The target was endoribonuclease YbeY from the Patescibacteria group.

Target sequence: MINVLNSTKIKNPIANKKLQEIKDAILGKRYELSVVLVDNKTSKKLNIENRKKDKPANVLSFPLDEKAGEIFLDLETKKESEEFEMSYKKYLTFLFIHGCLHLKGYDHGAEMEKLEDKFIKKFFN

Starting minibinder sequence: MNAAEYGAIIDELIERASKSGVPPTVKFILELAREHVDRMRTGDESAEFASFVDNALPMYRRLIEAN

Backbone model:
Amino acid sequence: MINVLNSTKIKNPIANKKLQEIKDAILGKRYELSVVLVDNKTSKKLNIENRKKDKPANVLSFPLDEKAGEIFLDLETKKESEEFEMSYKKYLTFLFIHGCLHLKGYDHGAEMEKLEDKFIKKFFN
Amino acid sequence: MNAAEYGAIIDELIERASKSGVPPTVKFILELAREHVDRMRTGDESAEFASFVDNALPMYRRLIEAN
């Protein structure tokens, strides 16, 4: 199961079916994922309260149990997409993949980067 | 279901989450959903919010009840 709640006035450019396909590929069909689309104000609040960083986060992942988790995706990341030379839609897809890989148990490093490249190629076209 | 009925369900879950051992992000998401209800028009609901009620709320209720 995946659920997507948009708490912003910003349109999500990624279809919910695409998000479900990505979630199922990384986390499995039985994993229960709650996705909340947020703005910079909300992601900053979450980042302060949970990671003690006084800045917006692009994506935050929170495991709830072995087969359930939460992802907060900041939709106000267009400037960052330009810095990475990605389209806005491609960058949001990348952030979501990144969030799912964290919930799967990966940490930043070469293996995670290879998986990110694999999944972006598979699901962004 | 109308906005008042959705609000009552979410308010109950927020109250129970406050008294349980669930991660604080559970209450945070329920509060964001509660704000979404305030933006709904009377007699109107988004497909995304109806999906949240049908699919995500049961998960949160289960987690709250287990803790």

All structures and rankings here were computed predictions of the interface, and none was checked by experiment.

## Step 1: position 48

The first change to the starting design was Glu48 to Arg, in binder helix 3. The glutamate had only grazed the target's Asn3, Val4 and Asn16. The variant ranked about the same and was not kept.

Arg48 made no lasting contact, suggesting that charge mattered little at this peripheral position. Elsewhere, binder Phe49 settled against target Leu5, while binder Ser51 and the Phe52 backbone lost their hydrogen bonds to target Asn3.

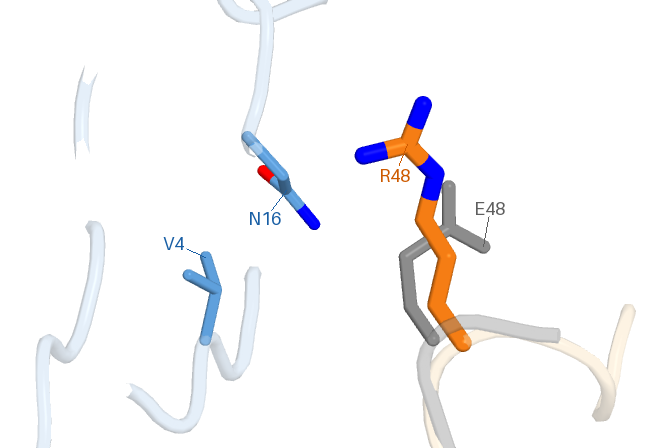
Binder Glu48 (gray) to Arg (orange), with target Val4 and Asn16 in blue. These views use one predicted model apiece and draw its polar contacts as dashes; the description keeps to bonds found in a majority of the models.

## Step 2: positions 28 and 39

Binder helix 2 received Phe28 to Leu and Arg39 to Gln. The phenylalanine had rested against target Thr42, Lys45, Leu46 and Phe72, and the arginine had brushed Asn6 and Ser7. The predicted effect was neutral, so the starting design remained the running best.

Leu28 reached only target Leu46 and Phe72, and Gln39 lay at the fringe of target Lys9. The contacts of binder Phe49, Ser51 and Phe52 shifted as in step 1. Leucine may have preserved enough nonpolar contact to stand in for the ring in this setting.

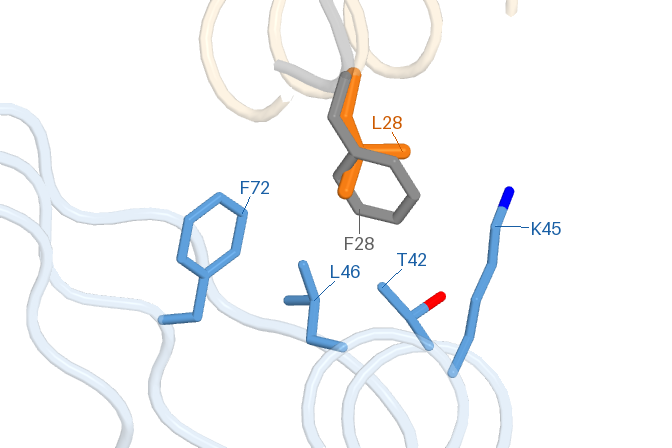
Phe28 to Leu, with target Thr42, Lys45, Leu46 and Phe72.

## Step 3: positions 29 and 60

This step paired Ile29 to Phe in binder helix 2 with Tyr60 to Glu in helix 3. Ile29 had contacted target Val36, Glu70 and Phe72, while Tyr60 had both packed against and hydrogen-bonded to target Ser34 and Glu70. The pair ranked worse and was dropped.

Phe29 lay against target Ser34 and Val36, and binder Leu32 gained packing. Glu60, however, lost the tyrosine's bonds and placed a negative charge near target Glu70. Repulsion was a plausible cause, although the changes were not tested separately.

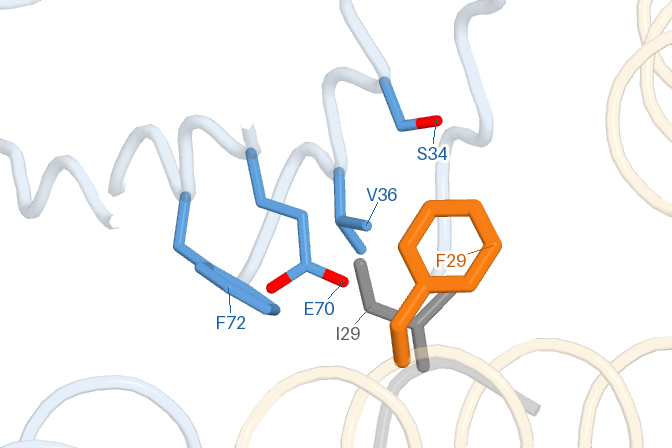
Ile29 to Phe, with target Ser34, Val36, Glu70 and Phe72.

## Step 4: positions 25 and 39

Thr25 to Lys and Arg39 to Ser were made in binder helix 2. Thr25 had sat against target Phe62 and Phe72 and hydrogen-bonded to Glu70, whereas Arg39 had only skimmed Asn6 and Ser7. The predicted effect was negative, and neither change was kept.

The binder could not be placed reliably, so no new contacts could be read. A long, charged lysine may have fitted poorly where threonine had nestled beside aromatic rings, but a contribution from Ser39 could not be excluded.

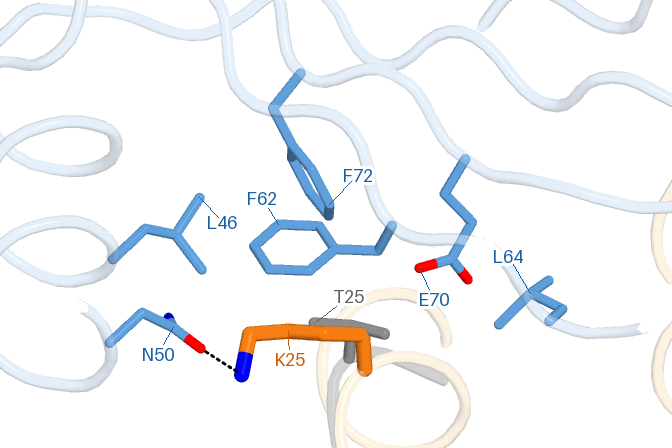
Thr25 to Lys, with target residues including Phe62, Glu70 and Phe72.

## Step 5: positions 28 and 52

Phe28 to Gln in binder helix 2 came with Phe52 to His in helix 3. Phe28 had covered target Thr42, Lys45, Leu46 and Phe72. Phe52 had touched target Asn3 and Leu5, with a backbone hydrogen bond to Asn3. This variant ranked worse than the running best and was set aside.

The modelled complex was too uncertain to interpret. Making both side chains more polar probably weakened the predicted hydrophobic packing, with the share of each unknown.

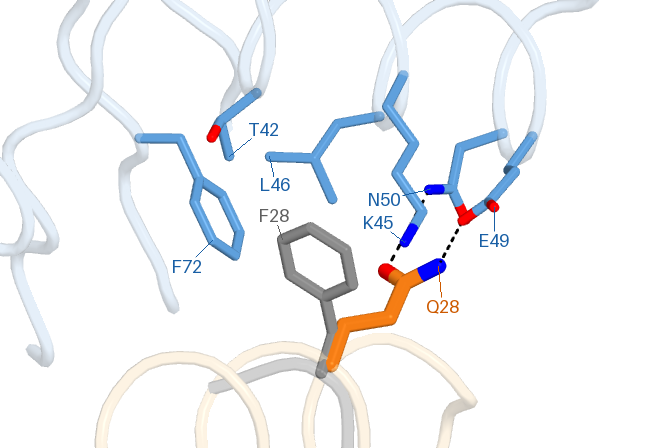
Phe28 to Gln, with target residues including Thr42, Lys45, Leu46 and Phe72.

## Step 6: position 52

Phe52 to Tyr added a hydroxyl to the binder ring that had lain on target Asn3 and Leu5. The ranking was essentially unchanged, and the starting design stayed in place.

Tyr52 contacted target Asn3, Val4 and Leu5 and hydrogen-bonded to Ser34. Binder Phe49 met target Leu5, and binder Ser51 lost its bond to Asn3. The retained ring seemed to preserve the packing, while the new hydrogen bond brought no evident net gain.

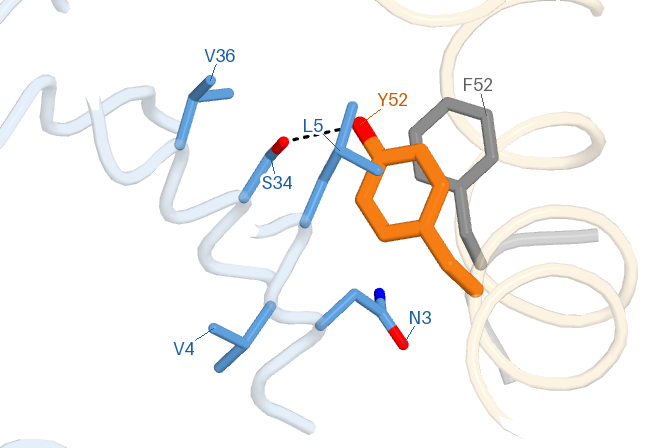
Phe52 to Tyr, with target Asn3, Val4, Leu5, Ser34 and Val36.

## Step 7: positions 29 and 55

Ile29 to Thr in binder helix 2 was combined with Asn55 to Gly in helix 3. The isoleucine had contacted target Val36, Glu70 and Phe72, and the asparagine had touched target Met1. The variant ranked far better and became the running best.

Thr29 hydrogen-bonded to target Glu70, and Gly55 only grazed Met1 and Asn3. Binder Leu32, Phe49 and Phe52 gained contacts with target Thr42, Leu5 and Val4, respectively. The hydrogen bonds to target Asn3 disappeared, as did the packing of binder Tyr60 against Ser34. A hydroxyl probably suited the Glu70 carboxylate better than a hydrocarbon did, but neither change could be credited alone.

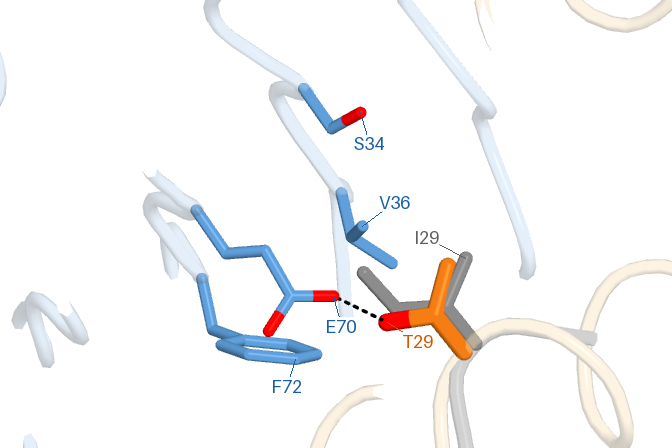
Ile29 to Thr, with target Ser34, Val36, Glu70 and Phe72.

## Step 8: position 32

On the new running best, Leu32 to Thr altered a binder helix 2 residue that had leaned on target Ser7 and Thr42. The predicted effect was negative, so leucine was retained.

Thr32 touched target Leu5 instead. Binder Phe28 lost contact with target Lys45, although binder Tyr60 regained its packing with Ser34. Threonine was probably too short to span Ser7 and Thr42.

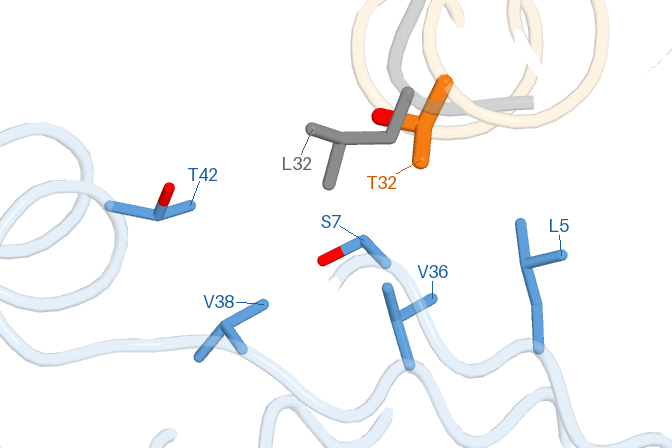
Leu32 to Thr, with target residues including Leu5, Ser7 and Thr42.

## Step 9: positions 36 and 40

His36 to Thr in binder helix 2 accompanied Met40 to Val in the following loop. The histidine had rested on target Leu5, while the methionine had no consistent partner on the target. Together the changes ranked better, and both were carried forward.

Thr36 still touched Leu5, and Val40 stayed out of the interface. Nearby, binder Arg39 formed hydrogen bonds to the backbone of target Asn6 and Thr8 and packed against Lys9. The smaller side chains may have let the arginine approach, though their separate roles were unresolved.

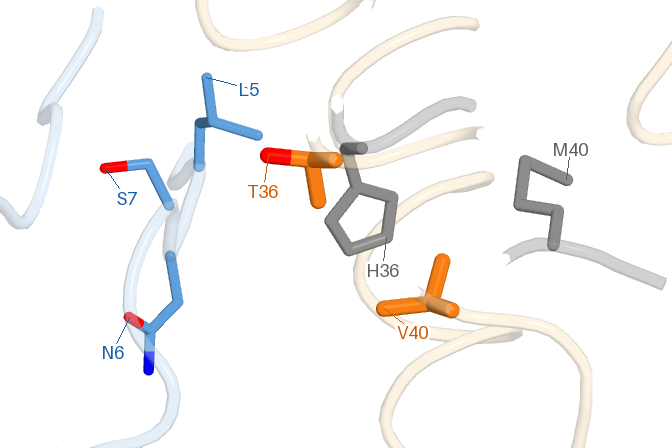
His36 to Thr and Met40 to Val, with target Leu5, Asn6 and Ser7.

## Step 10: position 33

Ala33 to Met lengthened a binder helix 2 side chain that had scarcely reached target Leu5. It ranked worse and was discarded.

Met33 also made only glancing contact with Leu5, and no other interactions shifted. The contacts did not explain the decline.

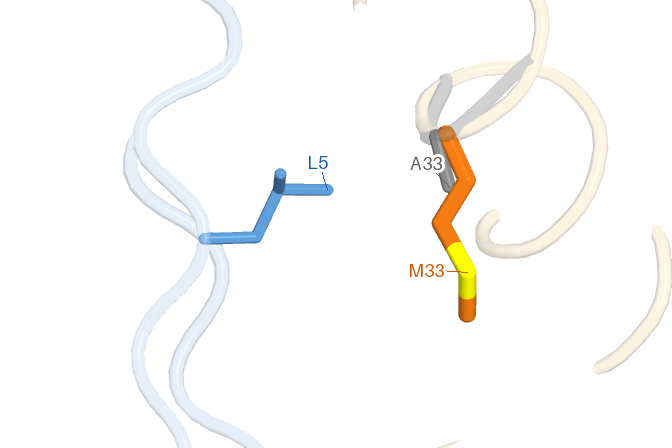
Ala33 to Met, with target Leu5.

## Step 11: positions 21 and 28

Gly21 to Pro in a binder loop was tried with Phe28 to His in helix 2. The glycine had no persistent target contact, while the phenylalanine had covered target Thr42, Lys45, Leu46 and Phe72. With a negative predicted effect, the pair was not adopted.

Pro21 remained off the interface. His28 hydrogen-bonded to target Glu49 but packed only against Leu46. Binder Thr29 and Tyr60 gained packing, while Arg39 lost its contact with target Lys9. The new bond may not have repaid the lost nonpolar contact, or proline may have strained the loop.

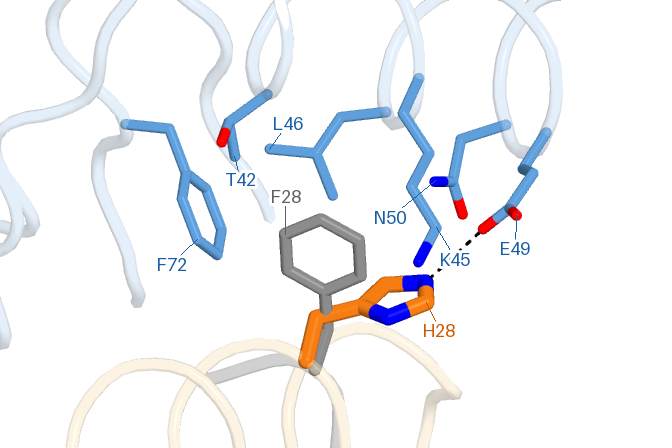
Phe28 to His, with target residues including Leu46, Glu49 and Phe72.

## Step 12: position 52

Phe52 to Val replaced the binder helix 3 ring that had stretched across target Asn3, Val4 and Leu5. The variant ranked far worse, and phenylalanine stayed.

Val52 reached only Leu5. Binder Gly55 and Ala56 gained backbone hydrogen bonds to target Asn3, and binder Tyr60 packed against Ser34, but these did not compensate. A small branched side chain apparently could not cover this target strand.

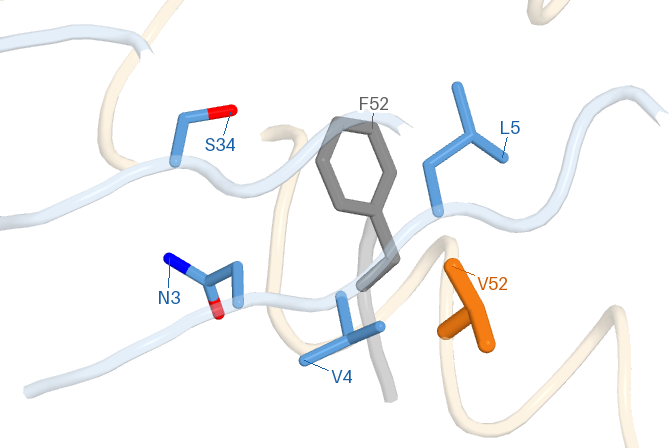
Phe52 to Val, with target Asn3, Val4, Leu5 and Ser34.

## Step 13: position 53

Val53 to Ala trimmed a binder helix 3 residue that had made no regular contact with the target. The predicted effect was positive, and this variant became the running best.

Ala53 did not engage the target either. Binder Arg39 exchanged its contacts with target Asn6, Thr8 and Lys9 for a hydrogen bond to the Ser7 backbone. The contacts offered no clear explanation, though alanine's greater preference for helices may have helped the binder's own fold.

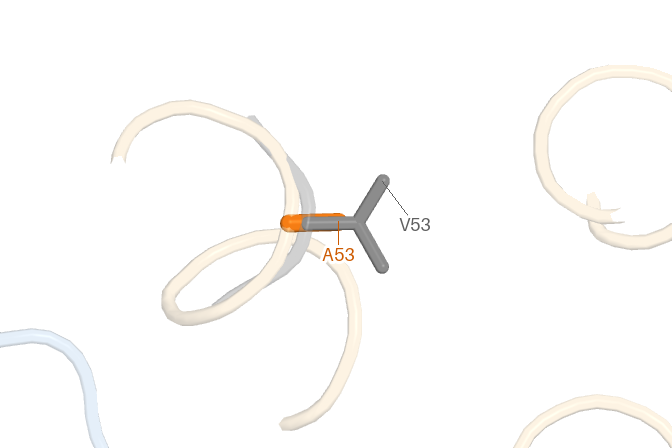
Val53 to Ala, with no target residue near enough to be drawn.

## Step 14: position 32

Leu32 to Lys introduced a charge where the binder's leucine had met target Ser7 and Thr42. It ranked about level with the running best and was not carried forward.

Lys32 kept those contacts and added a hydrogen bond to Thr42, while binder Thr29 touched target Val36. Set beside the threonine of step 8, this suggested that reach mattered more here than a wholly nonpolar side chain.

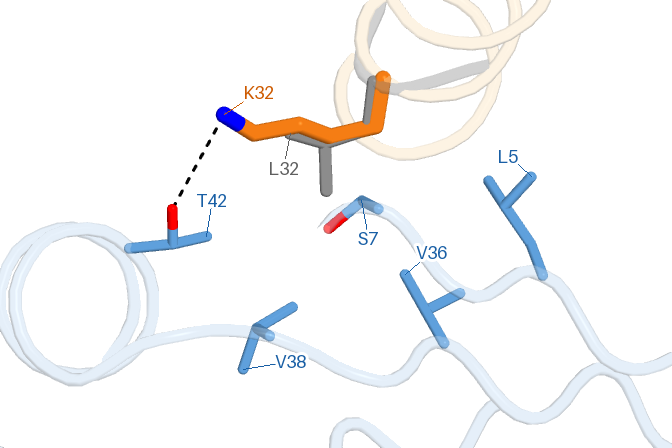
Leu32 to Lys, with target residues including Ser7, Val36 and Thr42.

## Step 15: position 62

Arg62 to His was made in binder helix 3, where the arginine had formed salt bridges with target Glu32 and Asp65. The predicted effect was neutral, leaving arginine in place.

His62 had no stable contact with the target. The salt bridges therefore seemed to contribute little, as is common for ion pairs that compete with water.

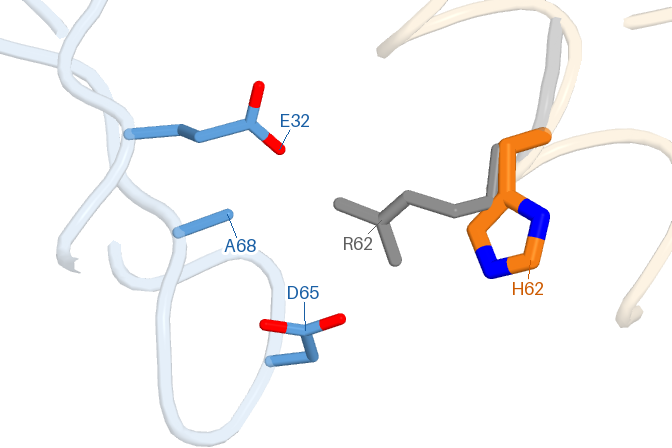
Arg62 to His, with target Glu32, Asp65 and Ala68.

## Step 16: positions 28 and 49

Phe28 to Leu in binder helix 2 was paired this time with Phe49 to Met in helix 3. Phe28 had contacted target Thr42, Lys45, Leu46 and Phe72, and Phe49 had rested on target Leu5. The combination ranked worse and was dropped.

Met49 still touched Leu5, but Leu28 held only Leu46, without the Phe72 contact it had kept in step 2. Binder Leu32 lost target Thr42, binder Arg39 moved its backbone bond from target Ser7 to Asn6, and binder Thr29 and Ala33 gained packing. Thinner coverage of the target helix was a possible cause. Because Leu28 had been tolerated earlier, however, Met49 or the intervening changes could also have mattered.

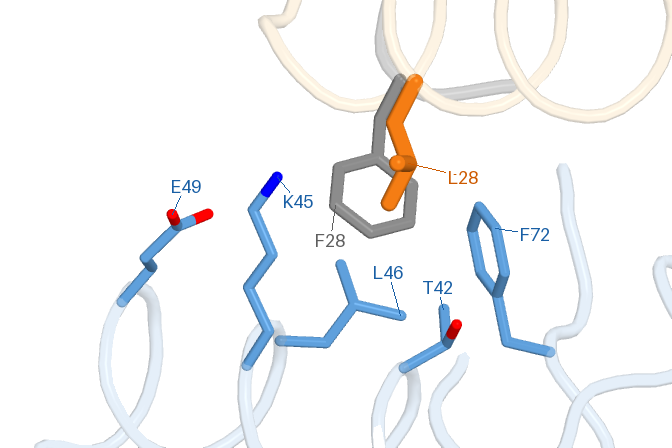
Phe28 to Leu, with target Thr42, Lys45, Leu46, Glu49 and Phe72.

## Step 17: position 52

Phe52 to Ile put an aliphatic side chain in place of the binder ring spanning target Asn3, Val4 and Leu5. The predicted effect was strongly negative, and the change was not kept.

Ile52 touched only Leu5. Binder Phe49 and Leu63 lost target Leu5 and Asp65, respectively, while binder Tyr60 gained packing with Ser34. Together with the valine and tyrosine variants, this implied that the site called for a large, flat ring and that hydrophobicity alone was insufficient.

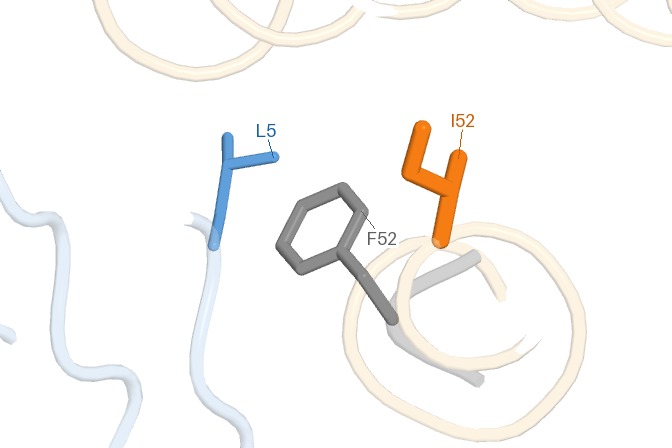
Phe52 to Ile, with target Leu5 and the old binder laid onto the new pose.

## The final design and what the predictions favored

The best design overall came from step 13 and carried Ile29 to Thr, His36 to Thr, Met40 to Val, Val53 to Ala and Asn55 to Gly. It ranked far better than the start, and its interface was predicted with confidence.

Final sequence: MNAAEYGAIIDELIERASKSGVPPTVKFTLELARETVDRVRTGDESAEFASFADGALPMYRRLIEAN

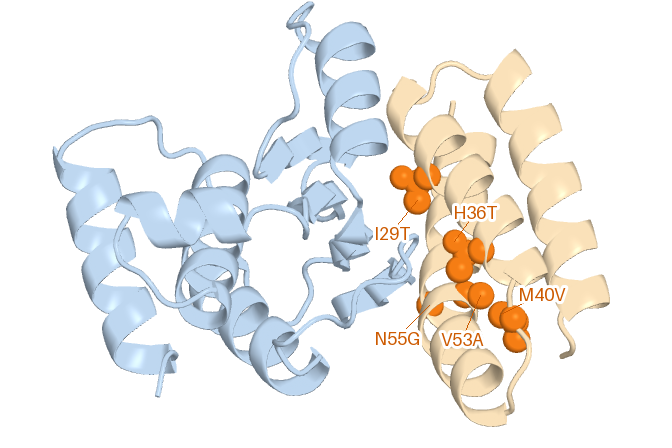
The final complex, with the target in pale blue, the binder in pale orange and side chains that differ from the start as orange spheres.

The predictions favored a binder that surrounded target Glu70 with hydroxyl groups, supplied by Thr25, Thr29 and Tyr60, and flanked them with aromatic packing. The clearest preference was for phenylalanine or tyrosine at binder position 52, over target Asn3, Val4 and Leu5. At binder position 28, phenylalanine gave the fullest coverage of target Thr42, Lys45, Leu46 and Phe72. Position 32 favored the reach of leucine or lysine toward target Ser7 and Thr42. Binder Thr36 and Phe49 added packing at target Leu5, as Pro23 and Leu63 did at target Leu64. Alanine was preferred to the larger residues tried at binder positions 33 and 53, and charge at 48 and 62 mattered little.

The predictions argued most strongly against valine or isoleucine at binder position 52, and also against threonine at 32. On the weaker evidence of paired changes, they disfavored polar replacements for binder Phe28, lysine at 25, and an acidic residue at 60 facing target Glu70.